# A nanobody against translation initiation factor 5A

The target is translation initiation factor 5A from Thermofilum pendens: MSTRPEEAGNIKVGSFIVIDGEPCKVVEVEKSKTGKHGSAKARIVGIGFFDGGKRSIVVPTDARVEVPIIKKFTAQVVAFVGDNVQLMNLEDYSTFEIPMPQEEEIKSKLSEGVEVEVWEVMGRHKIMRVRA

Our starting binder is this nanobody: QVQLVETGGGLVQPGGSLRLSCTASGFTFSKYFMNWVRQAPGKGLEWLSGILAKTLITYYADSVKGRFTISRDNAKNTLYLQMNSLQPDDTAVYFCAKYNGGSSFSPGSREGGIWGQGTQVTVSS

Backbone model:
């Protein structure tokens, strides 16, 4: 299960939501009422977790939205192949690869044998930091 | 053609030792993280150990830690598994494996990896 349902009215800045099939970190939530007896609406703005693209939706606060389930684990850098880094999940010893991160703070610290924090979101992986 | 060939299996008494070898060809062995995995009769695949290509850091499943030692000789394109204090429940086919690239490799599945044909280890009195 890669997502769970949630009411739009419960979404807060700093949490995650799926917009247009992309997991996004919420950066803005605006709630408003439509008339005296209308249902409230939420405008939710997020930044794509993998692509950095800004996205928004406007939905009733009682509408169901999808929230990604985030799996967090420590991985080891086990190889570099082409433009990719190969990682091993230290909890289950599975191996996967991702494109070399472009963030200089991460890229400059990657070498065989370093440990990294990885988030798996909707089947995709991102190195969040190099562990000290 | 990528190829992994395991040798060194056989029949051994409880408490005994065996050393497995895996000879690699068709790829640059010294660039890749290498693994040992086993499959006992009627059971799923169990990841046992892995060793980094350059730094030679090793990893072990709890079931074999302290009894098994993984090593490699990059000049000979060969991976080794020294198995000590063998018990009947170590009876299995033993495989060496590497990640195939472009897909995930899971110890619980043959998918995503390049595997040898395996070598049988039987621990019986």
């Amino acid at each position: 299960m890669s997502t769970r349902p949630e009411e739009a009215g419960n979404i807060k800045v700093g949490s995650f939501i799926v917009i247009d099939g992309e997991p996004c970190k919420v950066v803005e939530v605006e709630k408003s009422k439509t008339g005296k007896h209308g249902s409230a609406k939420a405008r939710i703005v997020g930044i794509g977790f993998f692509d950095g693209g800004k996205r928004s939706i406007v939905v009733p606060t009682d509408a169901r939205v999808e929230v990604p389930i985030i799996k967090k684990f420590t991985a080891q850098v086990v190889a570099f192949v082409g433009d990719n880094v190969q990682l091993m999940n230290l909890e289950d010893y599975s191996t996967f690869e991702i494109p070399m991160p472009q963030e200089e703070e991460i890229k400059s610290k990657l070498s065989e044998g370093v440990e990294v924090e990885v988030w798996e979101v909707m089947g995709r992986h991102k190195i969040m930091r190099v562990r000290a | 053609q990528v190829q992994l060939v395991e040798t060194g299996g056989g029949l051994v008494q409880p408490g005994g030792s065996l050393r497995l070898s895996c000879t690699a060809s068709g790829f640059t062995f010294s660039k890749y993280f290498m693994n040992w995995v086993r499959q006992a009769p009627g059971k799923g695949l169990e990841w046992l150990s892995g060793i980094l290509a350059k730094t030679l850091i090793t990893y072990y499943a709890d079931s074999v830690k302290g009894r098994f030692t993984i090593s490699r000789d990059n000049a000979k394109n060969t991976l080794y598994l020294q198995m000590n204090s063998l018990q009947p429940d170590d009876t299995a086919v033993y495989f060496c494996a590497k990640y195939n690239g472009g897909s995930s490799f899971s110890p619980g599945s043959r998918e995503g990896g390049i595997w040898g044909q395996g070598t049988q280890v039987t621990v019986s009195s």

Numbering runs sequentially along each chain, without an antibody scheme. All structures and binding effects here are computed, not measured.

The site lies mostly on the target's β-strands. Binder F33, in CDR1, rests on hydrophobic target V78 and M88, while framework W47 meets target Y93. In CDR2, L52, K54 and T55 gather around E112 on a target loop, and Y59 hydrogen-bonds to target Q76. CDR3 lays Y99, F105 and P107 along the target stretch from Y93 to E97.

Each variant carries binder mutations made in the parent, our best design so far.

## 1. A53->R and Y99->R

Do A53->R and Y99->R strengthen the binder's hold? No, predicted binding gets far weaker. Binder A53 only grazes target E112, while binder Y99 lies against target Q86, T95 and E97. With both arginines, the complex cannot be modelled reliably, so we cannot assign blame. The parent stays.

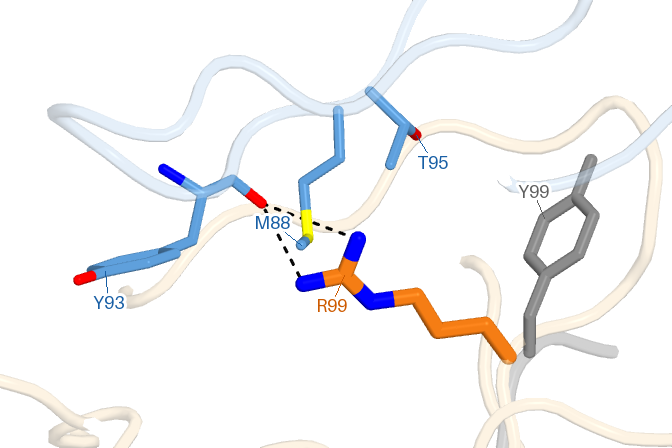
Y99->R near target M88, Y93 and T95, with the old binder laid onto the new pose (old side chain gray, new orange, target blue). Only one of the repeated predictions is pictured each time, with dashes for its possible hydrogen bonds; the text counts only contacts that most of the models share.

## 2. A53->S and S106->V

Say we engineer in A53->S and S106->V: gain, loss, or no real change? A large predicted loss, so we keep the parent. Binder A53 in CDR2 and S106 in CDR3 merely brush target E112 and S94, respectively, and the variant has no trustworthy pose. Both variants so far replace A53, which suggests a sensitive position, though neither isolates it.

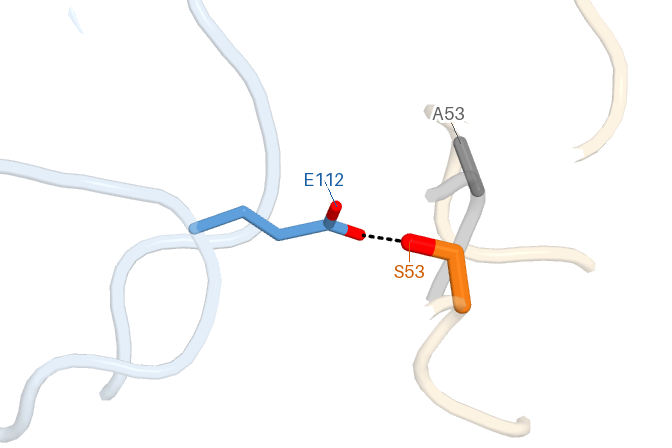
A53->S beside target E112.

## 3. S106->N

Is binding diminished in the S106->N variant? No, it is predicted to be about the same. Asparagine, like serine, only skims target S94, and binder Y59 loses contact with target L90 at no evident net cost. The mutation is not kept.

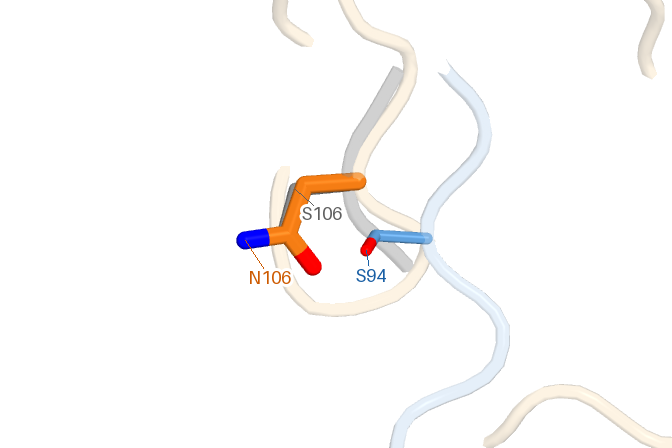
S106->N beside target S94.

## 4. T55->R

Does T55->R tighten the grip? No, predicted binding gets weaker, and the parent stands. Binder T55 hydrogen-bonds to target E112 through both backbone and side chain. Arginine might seem a natural partner for glutamate, but this variant's placement is too uncertain to show a salt bridge or explain the loss.

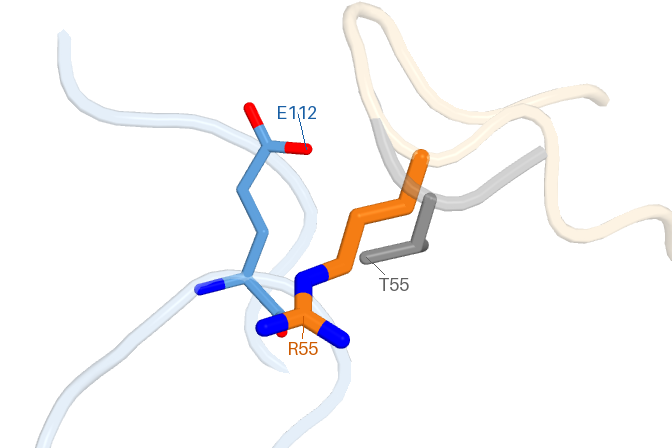
T55->R beside target E112.

## 5. T55->S and Y99->L

Suppose we combine T55->S with Y99->L: gain, loss, or neither? A predicted loss, so neither is kept. Serine retains a hydroxyl and the hydrogen bonds to target E112. Leucine gives up tyrosine's packing against target Q86, T95 and E97, bonding to Q86 through its backbone instead.

The whole binder shifts. New backbone hydrogen bonds form, but binder F105 leaves target T95 and binder P107 leaves target Y93. The extra bonds apparently do not repay the disturbance to CDR3.

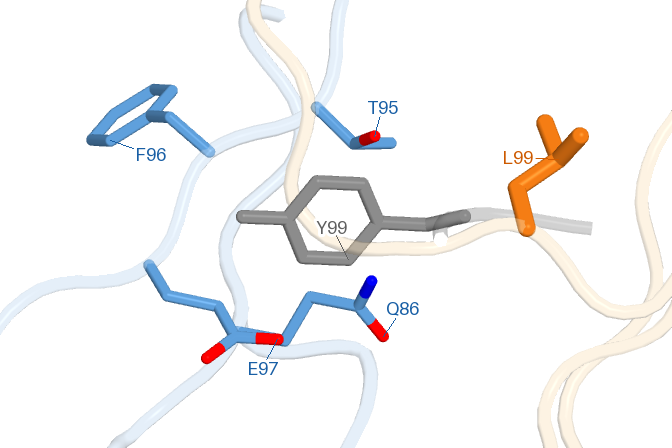
Y99->L among target Q86, T95, F96 and E97.

## 6. S104->G and F105->S

Is binding diminished by S104->G with F105->S? No, the prediction improves slightly, and this becomes the parent. In CDR3, F105 lies against target T95 and shares a backbone hydrogen bond with it. Its replacement only brushes target S94 and T95, and binder G104 grazes target F96.

Elsewhere, binder F33 reaches target T95 and the binder's A53 backbone bonds to target E112, although binder Y59 leaves target L90. Perhaps a less bulky loop lets the others settle, but we cannot credit either mutation alone.

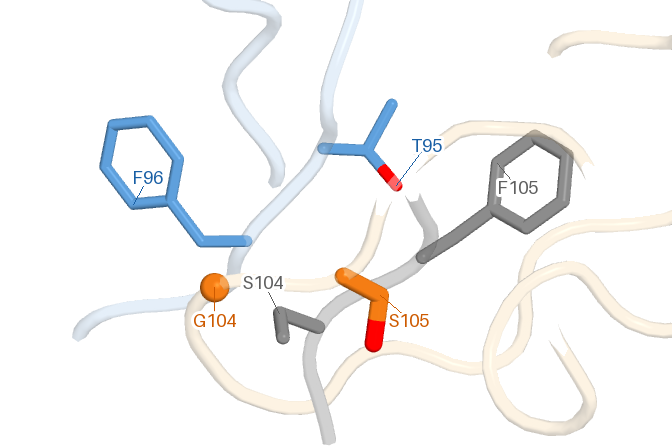
F105->S and S104->G beside target T95 and F96.

## 7. T55->S

Does T55->S alone strengthen the hold? No, predicted binding stays roughly where it was, and so does the parent. The hydrogen bonds to target E112 survive, with some packing reshuffled elsewhere. Threonine's methyl group seems dispensable, which points toward Y99->L as the trouble in variant 5, albeit in a different parent.

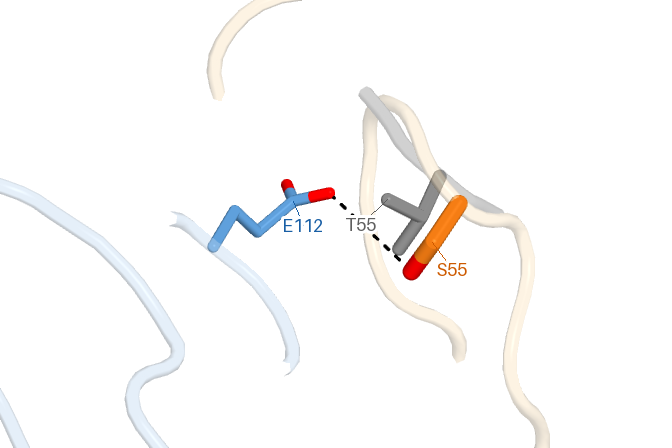
T55->S beside target E112.

## 8. T55->K

Say we introduce T55->K: gain, loss, or no real change? No real change is predicted, so threonine stays. Lysine keeps the backbone bond to target E112, lies against that residue and bonds to its backbone. No salt bridge appears: placing opposite charges near each other does not guarantee that they pair.

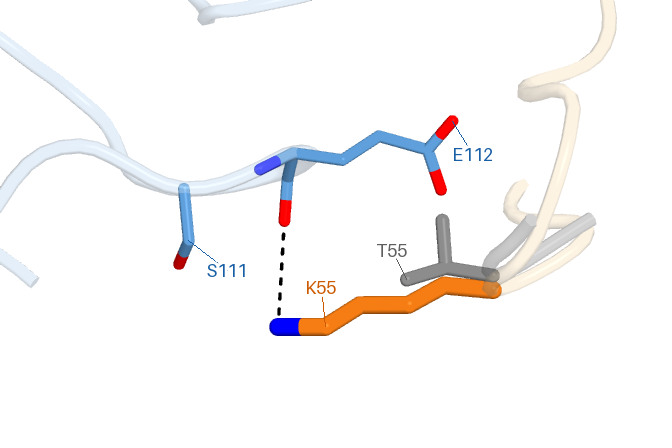
T55->K beside target S111 and E112.

## 9. Y59->H

Is binding diminished in the Y59->H variant? No, predicted binding is greatly enhanced, giving us a new parent. Histidine preserves this CDR2 position's hydrogen bond to target Q76 and its packing with target M88 and Y93, but no longer presses against Q76. Binder T55 settles against target E112, while the contacts that binder F33 and A53 gained in variant 6 disappear.

A smaller polar ring may fit more comfortably here, though the contacts alone do not explain so large a gain.

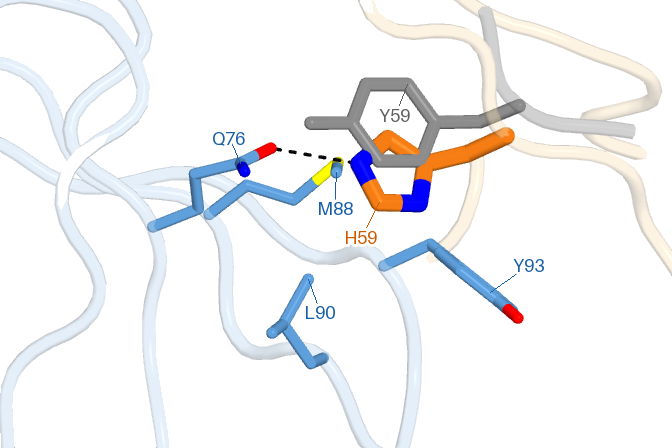
Y59->H among target Q76, M88, L90 and Y93.

## 10. H59->Y and G104->T

Do H59->Y and G104->T strengthen the hold? No, predicted binding gets far weaker, and the parent remains. Tyrosine adds packing against target Q76 and L90, threonine adds glancing contacts with target G123 and H125, and binder T55 loses its packing against target E112. The result fits a preference for histidine at 59, although G104->T may share the blame. Touching more of the target need not help.

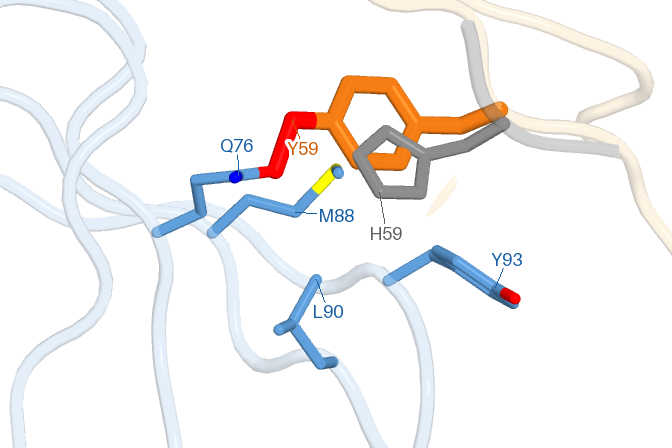
H59->Y among target Q76, M88, L90 and Y93.

## 11. G102->S and S106->H

Put G102->S and S106->H into CDR3: gain, loss, or neither? Neither, by prediction, so both are dropped. Binder position 102 loses its backbone hydrogen bond to target E97, while the histidine sits more fully against target S94 and binder F33 regains target T95. These changes may cancel, or each may matter little.

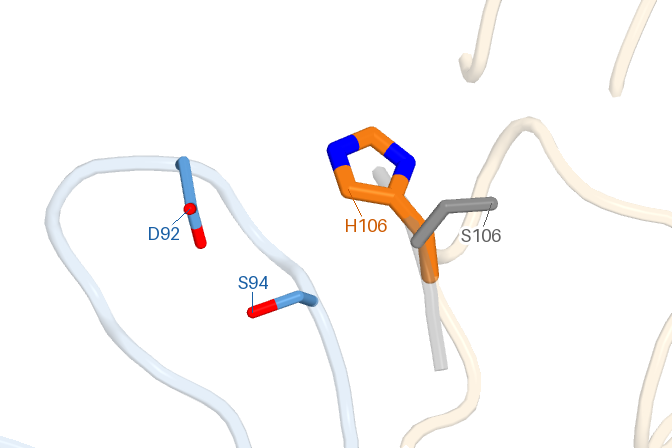
S106->H beside target D92 and S94.

## 12. S105->R

Is binding diminished by S105->R? No, predicted binding is essentially unchanged, and we keep the parent. Where serine only skims target S94 and T95, arginine hydrogen-bonds to T95. It does so through its backbone, suggesting that the charged side chain adds little.

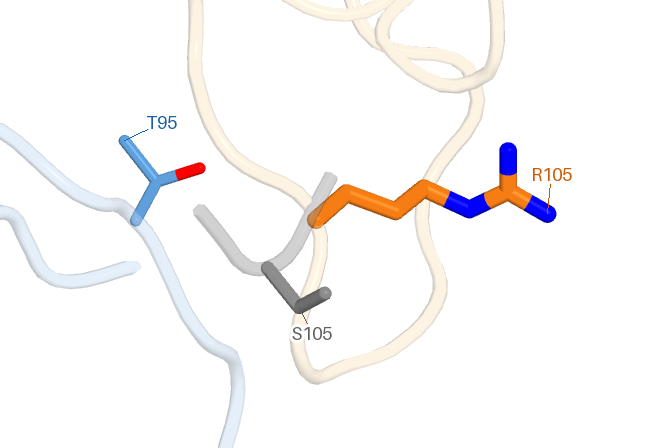
S105->R beside target T95.

## 13. L56->G and Y99->F

Do L56->G and Y99->F strengthen the hold? Yes, slightly, in the prediction, and both carry forward. In this parent, binder Y99 only brushes target Q86 and T95. Phenylalanine rests against T95 and makes a backbone hydrogen bond to Q86, while binder F33 also regains target T95.

The ring may sit better without its hydroxyl. Binder position 56 has no lasting target contact before or after, but glycine could alter CDR2's shape, so the credit stays with the pair.

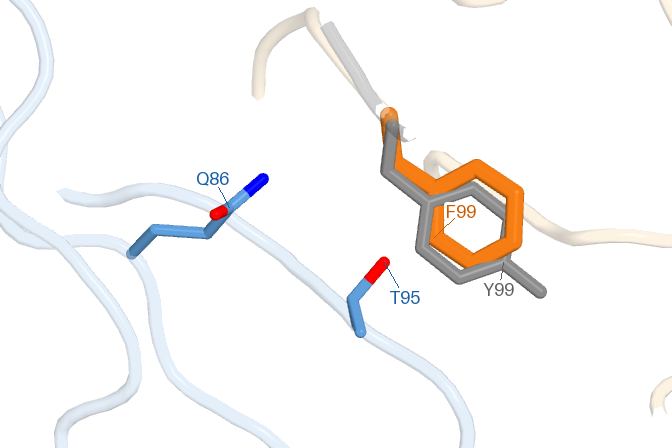
Y99->F beside target Q86 and T95.

## 14. T55->S and S105->G

Say we engineer in T55->S and S105->G: gain, loss, or no real change? No real change is predicted, and the parent stays. Serine keeps the hydrogen bonds to target E112 but loses threonine's packing there. Glycine turns a glancing contact with target T95 into a backbone hydrogen bond, and binder L52 reaches target Q76. The trade appears about even.

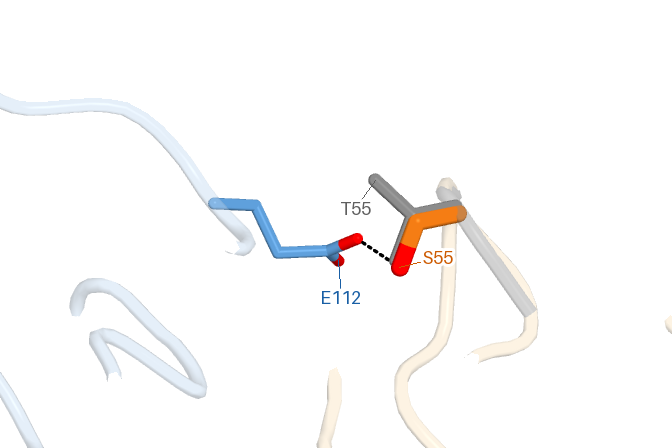
T55->S beside target E112.

## What the target wants

The best design is variant 13, carrying L56->G, Y59->H, Y99->F, S104->G and F105->S, and predicted to bind far better than the start: QVQLVETGGGLVQPGGSLRLSCTASGFTFSKYFMNWVRQAPGKGLEWLSGILAKTGITHYADSVKGRFTISRDNAKNTLYLQMNSLQPDDTAVYFCAKFNGGSGSSPGSREGGIWGQGTQVTVSS

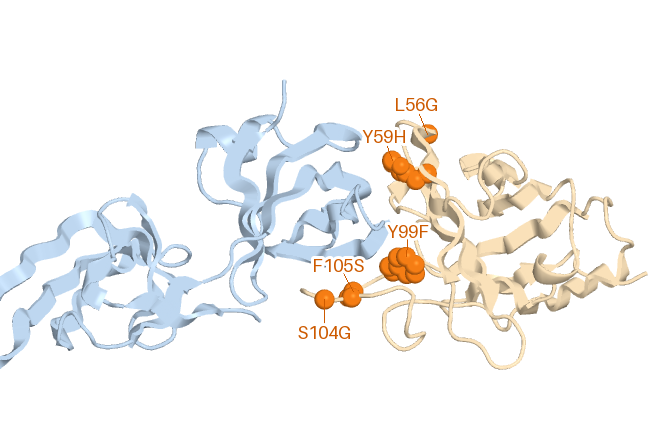
The final complex, with the target pale blue, the binder pale orange and side chains that differ from the start as orange spheres.

In this confidently modelled interface, binder F33, W47 and L52 cover target V78, M88 and Y93 with hydrophobic side chains, though no variant tests them. The clearest predicted preference is for histidine over tyrosine at binder 59: a compact ring that hydrogen-bonds to target Q76 while resting on target M88 and Y93.

Target E112 is held by the backbone of binder residues 53 to 55 and by the T55 hydroxyl, with serine or lysine serving about as well at 55. In CDR3, the predictions favor an aromatic ring at 99 and lean slightly toward F99 together with CDR2's G56, and toward the small pair G104 and S105. Binder 105 also tolerates arginine or glycine.

The predictions argue against arginine at binder 55 and a return to tyrosine at 59. Less certainly, because these come only in pairs, they disfavor replacing A53, arginine or leucine at 99, threonine at 104 and valine at 106.